The target is a class I SAM-dependent methyltransferase from Oceanospirillales.

Target sequence: MKENYRNQLVSRLPHHSVGVEVGVHKGEFSEFLLNSLRPKQLHLIDPWRYEPSAQYDQSWYGGMAEGQAELDERFESVQAKFQKEMAAEIVVIHRMDSASALESFENESLDWVYIDGNHLYEFVLKDLNASLDKVKKGGIISGDDYQPGGWWDGGVIKAVDEFCEKFSLRKEIIGNQFLIYL

Starting minibinder sequence: MPMTKEELYRFLKAQARAADDRASDLRRRMYRGQPEDGDDEMRDMLDEMIEALLDLMAEVRRQ

Computed backbone of the complex, before any changes:
């Protein structure tokens, strides 16, 4: 079975590092990242914005959600979960579009990024491109849902493969998880 | 007693949301280093069930 693929990905990431999680949702993986890696700083990027249009009917931010109020509650729950880490400036929450948040980092300031936001091809590719100059040489751009199917119909695979080909980057695939070594 | 197309869609959505809530409970336990026997298999089963429910929801909308 493909259990623990995320555990295997996280074992590749450096401890005491500056990392970014794109797509936070309920903060469960965020908690795992904190406990496993003990990062110097973990940036959590999620707009917690309701997407009512038909193309998002199967998204947990769209058709599967009960509206903006539910997403606001999800955001507030994540704030409460990490209150102490935020006060210590270990966790920084960016409630905004992922590409905009990623572009705001200083170049080569990040050790790693984990991309788990909008899985449509164009949005995954935007997040990959926005991360490229922000992650240090020798750092890692990684993410979720490198698999066929889903409402994104292979958009993650397409974006990752094209990005790696364009920039001549080595990738590692662990189940449905991808790692791109810079 | 037959469900309308919209009632069936909402029923399937409610089941997918309930399954996701249960999967979240399992993920929290596992991520906190407290996994129990069968948690991995149950999480995988819930994820597969969610995907099947989403496929059914898409089929309902196509009709």
């Amino acid at each position: 079975m493909k259990e623990n693929y995320r555990n295997q990905l996280v074992s590749r990431l450096p401890h005491h590092s500056v990392g970014v999680e794109v797509g936070v949702h309920k903060g469960e993986f965020s908690e795992f990242l904190l406990n496993s890696l003990r990062p110097k700083q973990l940036h959590l990027i999620d707009p917690w914005r309701y997407e009512p249009s038909a193309q998002y009917d199967q998204s947990w931010y769209g058709g599967m959600a009960e509206g903006q109020a539910e997403l606001d509650e999800r955001f507030e729950s994540v704030q409460a979960k990490f209150q102490k880490e935020m006060a210590a400036e270990i966790v920084v929450i960016h409630r905004m579009d992922s590409a905009s948040a990623l572009e705001s980092f200083e170049n080569e300031s990040l050790d790693w990024v984990y991309i788990d936001g909008n899985h449509l091809y164009e949005f995954v590719l935007k997040d990959l491109n926005a991360s490229l100059d922000k992650v240090k040489k020798g750092g890692i751009i990684s993410g979720d849902d490198y698999q066929p199917g889903g409402w994104w119909d292979g958009g993650v695979i397409k974006a990752v493969d094209e990005f790696c080909e364009k920039f001549s980057l080595r990738k590692e695939i662990i189940g449905n998880q991808f790692l791109i070594y810079l | 007693m037959p469900m309308t197309k919209e009632e069936l869609y909402r029923f399937l959505k409610a089941q997918a949301r309930a399954a996701d809530d249960r999967a979240s409970d399992l993920r929290r336990r596992m991520y906190r280093g407290q996994p129990e026997d069968g948690d991995d298999e149950m999480r995988d089963m819930l994820d597969e069930m969610i995907e099947a429910l989403l496929d059914l929801m898409a089929e309902v909308r196509r009709q």

All structures here are predictions, and each effect on binding is computed from them rather than measured.

What happens when R17Q and A58V are made in the starting binder?

Result: The variant is a much poorer predicted binder, with no reliable placement on the target. Binder Arg17, in helix 1, forms salt bridges with target Glu66 and Glu70, hydrogen-bonds to the Met64 backbone and rests against Trp60. Neutral glutamine cannot form salt bridges, which likely matters more than replacing Ala58, a helix 2 residue that only grazes target Gln58.

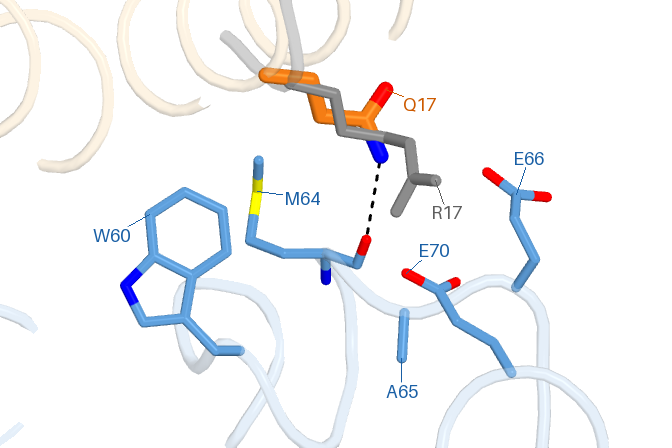
R17Q beside target Trp60, Met64, Ala65, Glu66 and Glu70, with the old side chain gray, the new one orange and the target's residues blue. Throughout, dashed lines are the polar contacts of just the one model drawn; the text counts only contacts that most of the models share.

How does the binder respond to K13L with R32E?

Result: Predicted binding is far weaker, and the pose becomes uncertain. Binder Lys13 donates hydrogen bonds to the backbone of target Gly63 and Ala65 and pairs with Glu66, none of which a leucine side chain can do. R32E also replaces a salt bridge to target Glu31 with potential repulsion, so either mutation could be responsible.

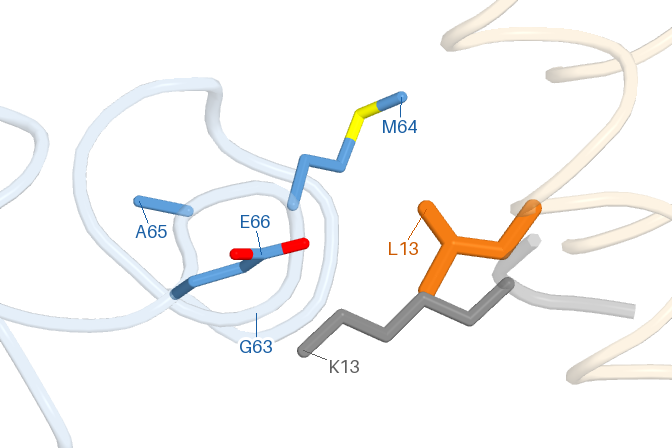
K13L with target Gly63, Met64, Ala65 and Glu66.

What do two alanines in helix 2, I50A and L54A, do?

Result: Predicted binding is about the same. Binder Ile50 only brushes target Trp60, so little is lost there. Ala54 gives up the leucine's packing against target Met64 and its backbone hydrogen bond to Gln58, while binder Ala58 settles against Gln58. Neither larger side chain seems to contribute much, and the starting design remains the parent sequence.

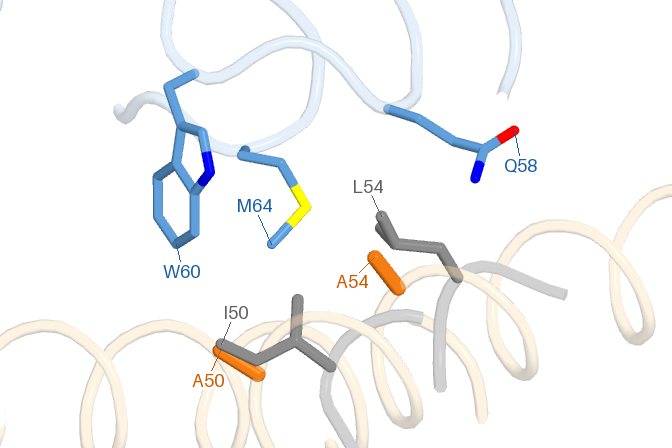
L54A and I50A near target Gln58, Trp60 and Met64.

What is the effect of E48T and D55L?

Result: The variant is neither a better nor a poorer predicted binder. Both acids lie at the fringe of the interface in helix 2, with Glu48 skimming target Met1 and Asp55 skimming target Gln58. Their replacements make no lasting contact, which suggests these positions matter little. Neither mutation is kept.

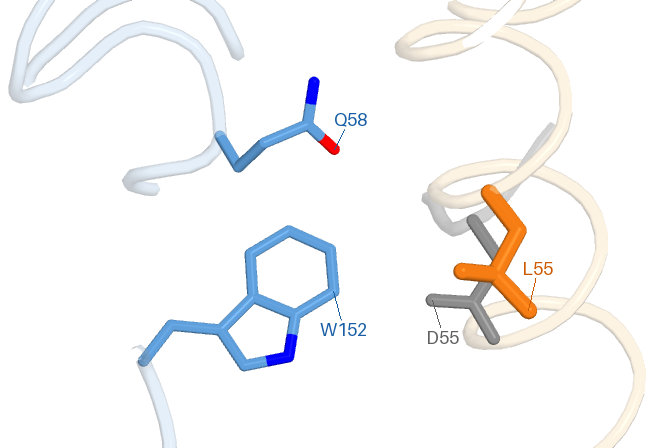
D55L with target Gln58 and Trp152.

How does the pair D44E and L54K fare?

Result: This is a much better predicted binder, and it becomes the parent sequence. Binder Lys54 keeps the leucine's contact with target Met64, packs against Gln58 and Trp60 as well, and hydrogen-bonds to the Gln58 backbone. Lysine plausibly suits this loop because its long stem can lie along nonpolar groups while its tip reaches a carbonyl. Glu44 touches target Met1 less than the aspartate did. Elsewhere, binder Arg27, Met30 and Arg43 gain contacts with target Glu3, while Arg61 loses its salt bridge to target Asp57.

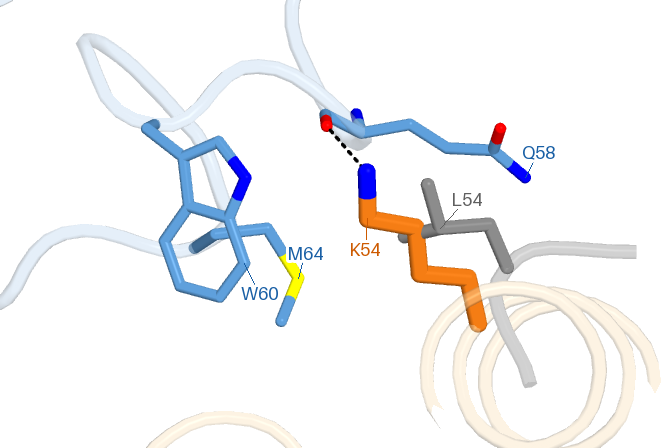
L54K among target Gln58, Trp60 and Met64.

What follows from E6D and K54L in this parent?

Result: Predicted binding becomes much weaker. Restoring leucine removes the packing on target Gln58 and Trp60, and the salt bridge from binder Arg43 to target Glu3 disappears too. Binder position 6 makes no regular contact with either acid, and Glu44 is still present, so Lys54 is the likely source of the previous gain.

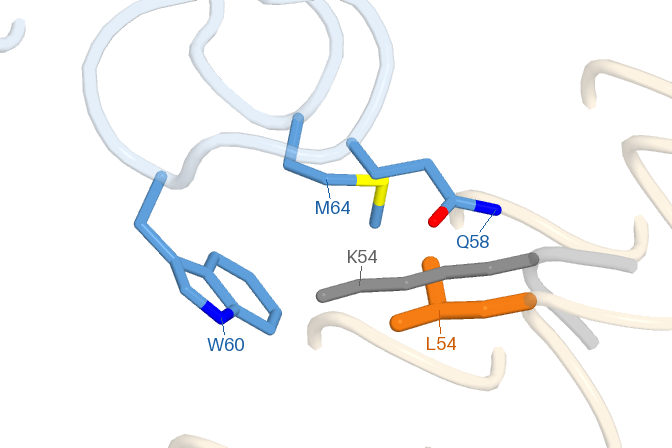
K54L against target Gln58, Trp60 and Met64.

How do R28L and M30Y, both in helix 1, change things?

Result: The variant is a better predicted binder, and both mutations are carried forward. Binder Leu28 still packs against target Glu28 but lacks the arginine's salt bridge, while Tyr30 lies against target Glu3 as methionine did. Binder Tyr31 also loses a hydrogen bond to Glu3. These contacts do not explain the gain, and neither mutation can be credited alone.

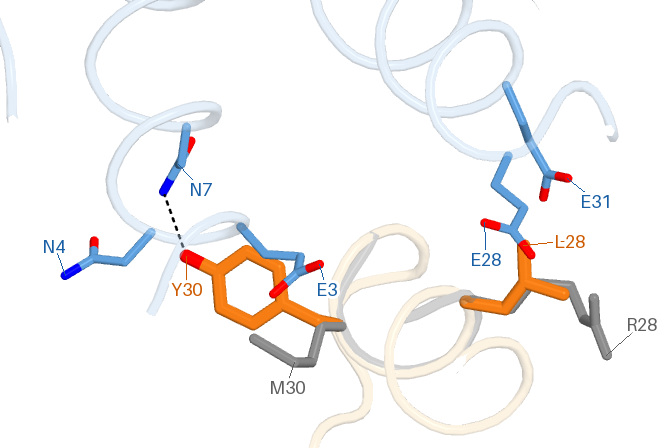
M30Y and R28L near target Glu3, Asn4, Asn7, Glu28 and Glu31.

What if the binder takes on R27N and I50M?

Result: A much poorer predicted binder emerges. Binder Arg27 spans two target helices, packing on Glu3 and forming a salt bridge with Glu28. The shorter, uncharged asparagine manages only a hydrogen bond to Glu28. Met50 also loosens the contact that Ile50 now has with target Trp60. Since alanine was tolerated at position 50 in the starting design, losing the arginine is the likelier cause.

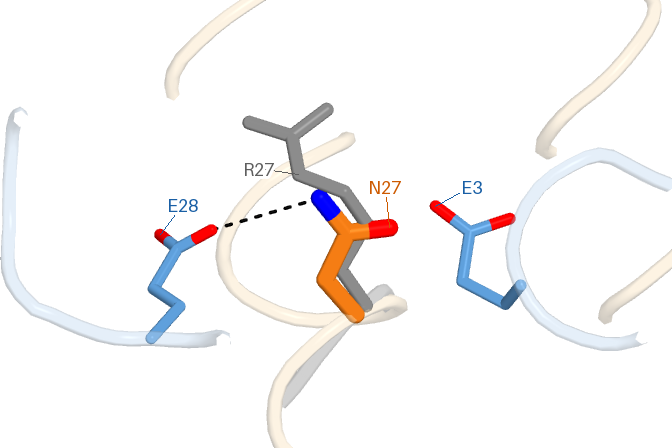
R27N with target Glu3 and Glu28.

What comes of the aromatic exchanges Y9W and Y30F?

Result: Predicted binding is essentially unchanged, so the parent sequence stays. Binder Trp9 just reaches target Gly63, where tyrosine had no stable contact. Phe30 keeps the packing on target Glu3 and extends it to Asn4 and Asn7. The hydroxyl at position 30 appears dispensable in this setting.

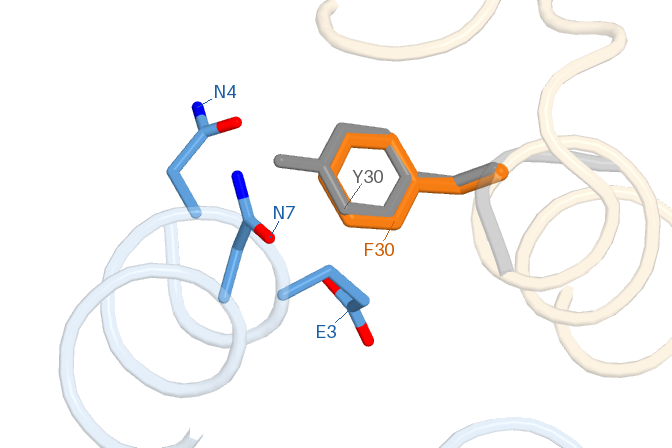
Y30F beside target Glu3, Asn4 and Asn7.

How does the design respond to R17E and K54R?

Result: Predicted binding is far weaker, and no dependable pose is found. R17E puts a negative charge where the parent pairs with target Glu66 and Glu70, so repulsion is a likely cause. Arg54 preserves the lysine's charge, but whether its broader tip fits beside target Gln58 and Trp60 cannot be judged from this pair.

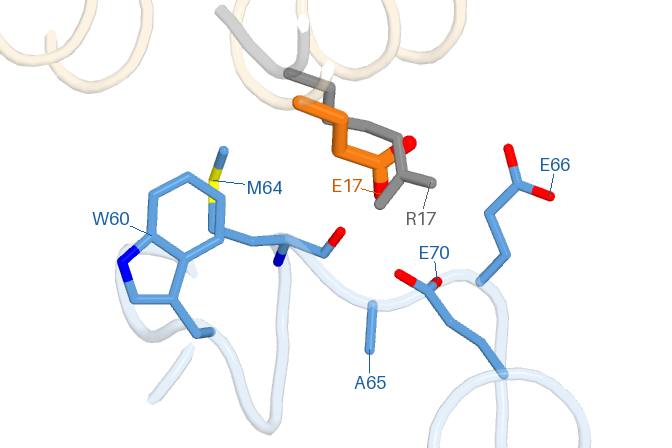
R17E with target Trp60, Met64, Ala65, Glu66 and Glu70.

What do S24T and Y31Q do to the binder?

Result: They make it a much poorer predicted binder. Binder Tyr31 packs against target Glu3, Glu28, Phe29 and Phe32 and hydrogen-bonds to Arg6. Glutamine retains only the Phe32 contact, probably because it lacks a broad ring to fill this site. Thr24 packs on target Glu28 but loses the serine's hydrogen bond. The salt bridges from binder Arg27 to Glu28 and from Arg43 to Glu3 also vanish.

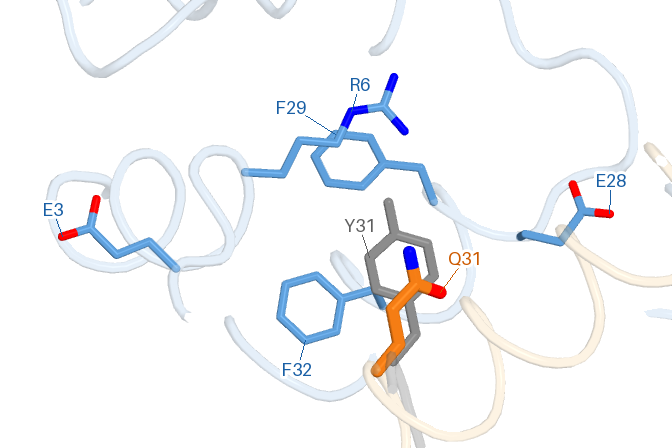
Y31Q amid target Glu3, Arg6, Glu28, Phe29 and Phe32.

What is the outcome of D20Y with Y31R?

Result: The variant has far weaker predicted binding and cannot be placed with confidence. Binder Asp20 pairs with target Lys26 and sits against Trp60, and tyrosine removes its charge while adding bulk. Arg31 takes away the ring that meets the two target phenylalanines and would bring a positive charge near target Arg6. Either mutation could account for the loss.

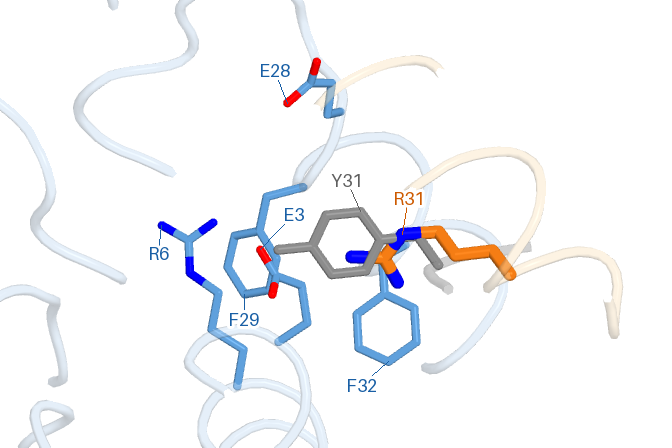
Y31R, overlaid on the parent's pose, with target Glu3, Arg6, Glu28, Phe29 and Phe32.

How does a variant with R17K and R43A compare?

Result: It is a poorer predicted binder. Binder Lys17 keeps the hydrogen bond to the target Met64 backbone and the salt bridge to Glu70, but loses Glu66. Arginine's wider charged group seems better able to engage both acids at once. Ala43 gives up packing and a salt bridge with target Glu3, so the cost may be shared.

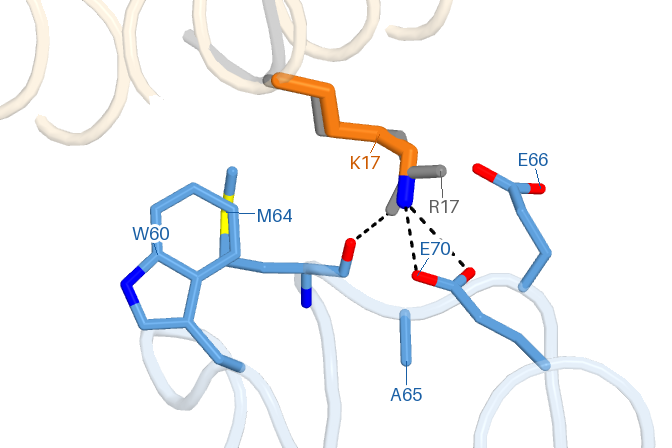
R17K near target Trp60, Met64, Ala65, Glu66 and Glu70.

What happens with the hydrophobic mutations S24F and E44L?

Result: Predicted binding is weaker. Binder Phe24 packs on target Lys26 and Glu28, but the serine's hydrogen bond to Glu28 is gone, as is the salt bridge from binder Asp20 to Lys26. The ring may crowd this polar patch. Leu44 also loses the glutamate's contact with target Met1.

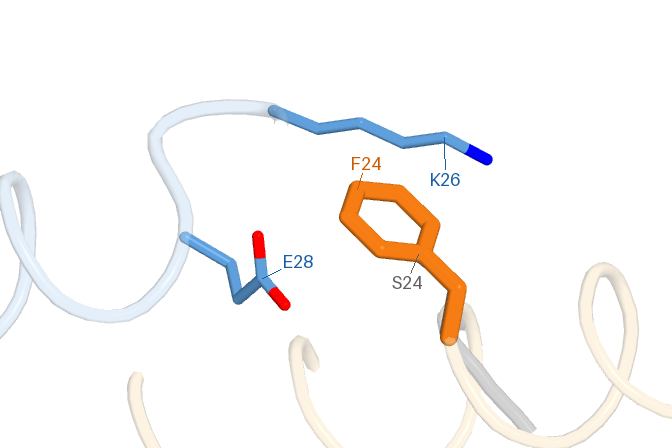
S24F against target Lys26 and Glu28.

What is the effect of D47Y and M49K in helix 2?

Result: Predicted binding is stronger, and both mutations are kept. Binder Asp47 has no consistent contact, whereas Tyr47 packs against target Glu3 and hydrogen-bonds to it. Replacing a negative charge with a longer hydrogen-bond donor plausibly suits this acidic neighbor. Position 49 stays clear of the target with either residue, so the tyrosine is the likelier contributor, though it is not tested alone.

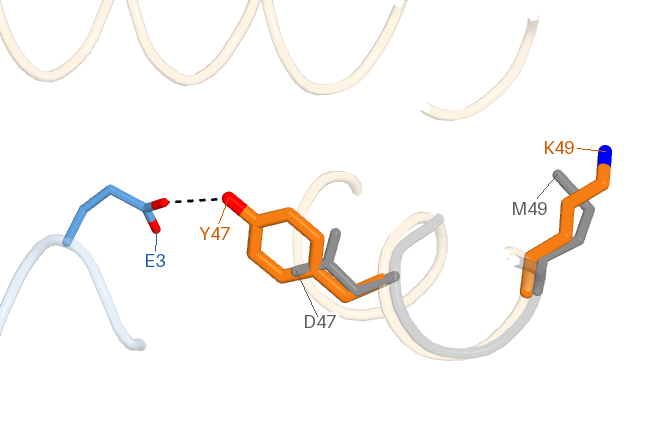
D47Y and M49K, with target Glu3.

That variant is the best overall and a much better predicted binder than the starting design. It carries R28L, M30Y, D44E, D47Y, M49K and L54K, and its interface is modelled with confidence.

Final sequence: MPMTKEELYRFLKAQARAADDRASDLRLRYYRGQPEDGDDEMREMLYEKIEALKDLMAEVRRQ

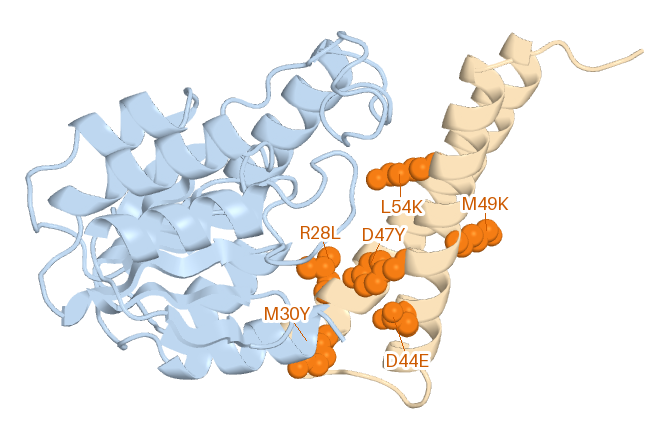
The final complex, with the target pale blue, the binder pale orange and side chains that differ from the start as orange spheres.

The predictions favor a binder that grips both the target's loop from Gln58 to Glu66 and the helices carrying Glu3 and Glu28, though paired mutations leave each residue's share uncertain. At the loop, they favor long, positive side chains: binder Lys13 and Arg17 for the backbone and the acids Glu66 and Glu70, and Lys54 for Gln58, Trp60 and Met64. Nearby, binder Asp20 and Asp21 complement target Lys26, and small, polar Ser24 suits Glu28.

At the helices, the predictions favor tyrosine at binder position 31, against target Phe29, Phe32 and Arg6, and arginine at 27 to span Glu3 and Glu28. Binder Arg43, Tyr47 and an aromatic ring at 30 complete the cluster around target Glu3. Positions 9, 48 and 55 appear tolerant. The predictions argue against removing or reversing the charges at 13, 17, 20 and 27, adding bulk at 24, returning to leucine at 54, or trading the ring at 31 for a flexible polar side chain.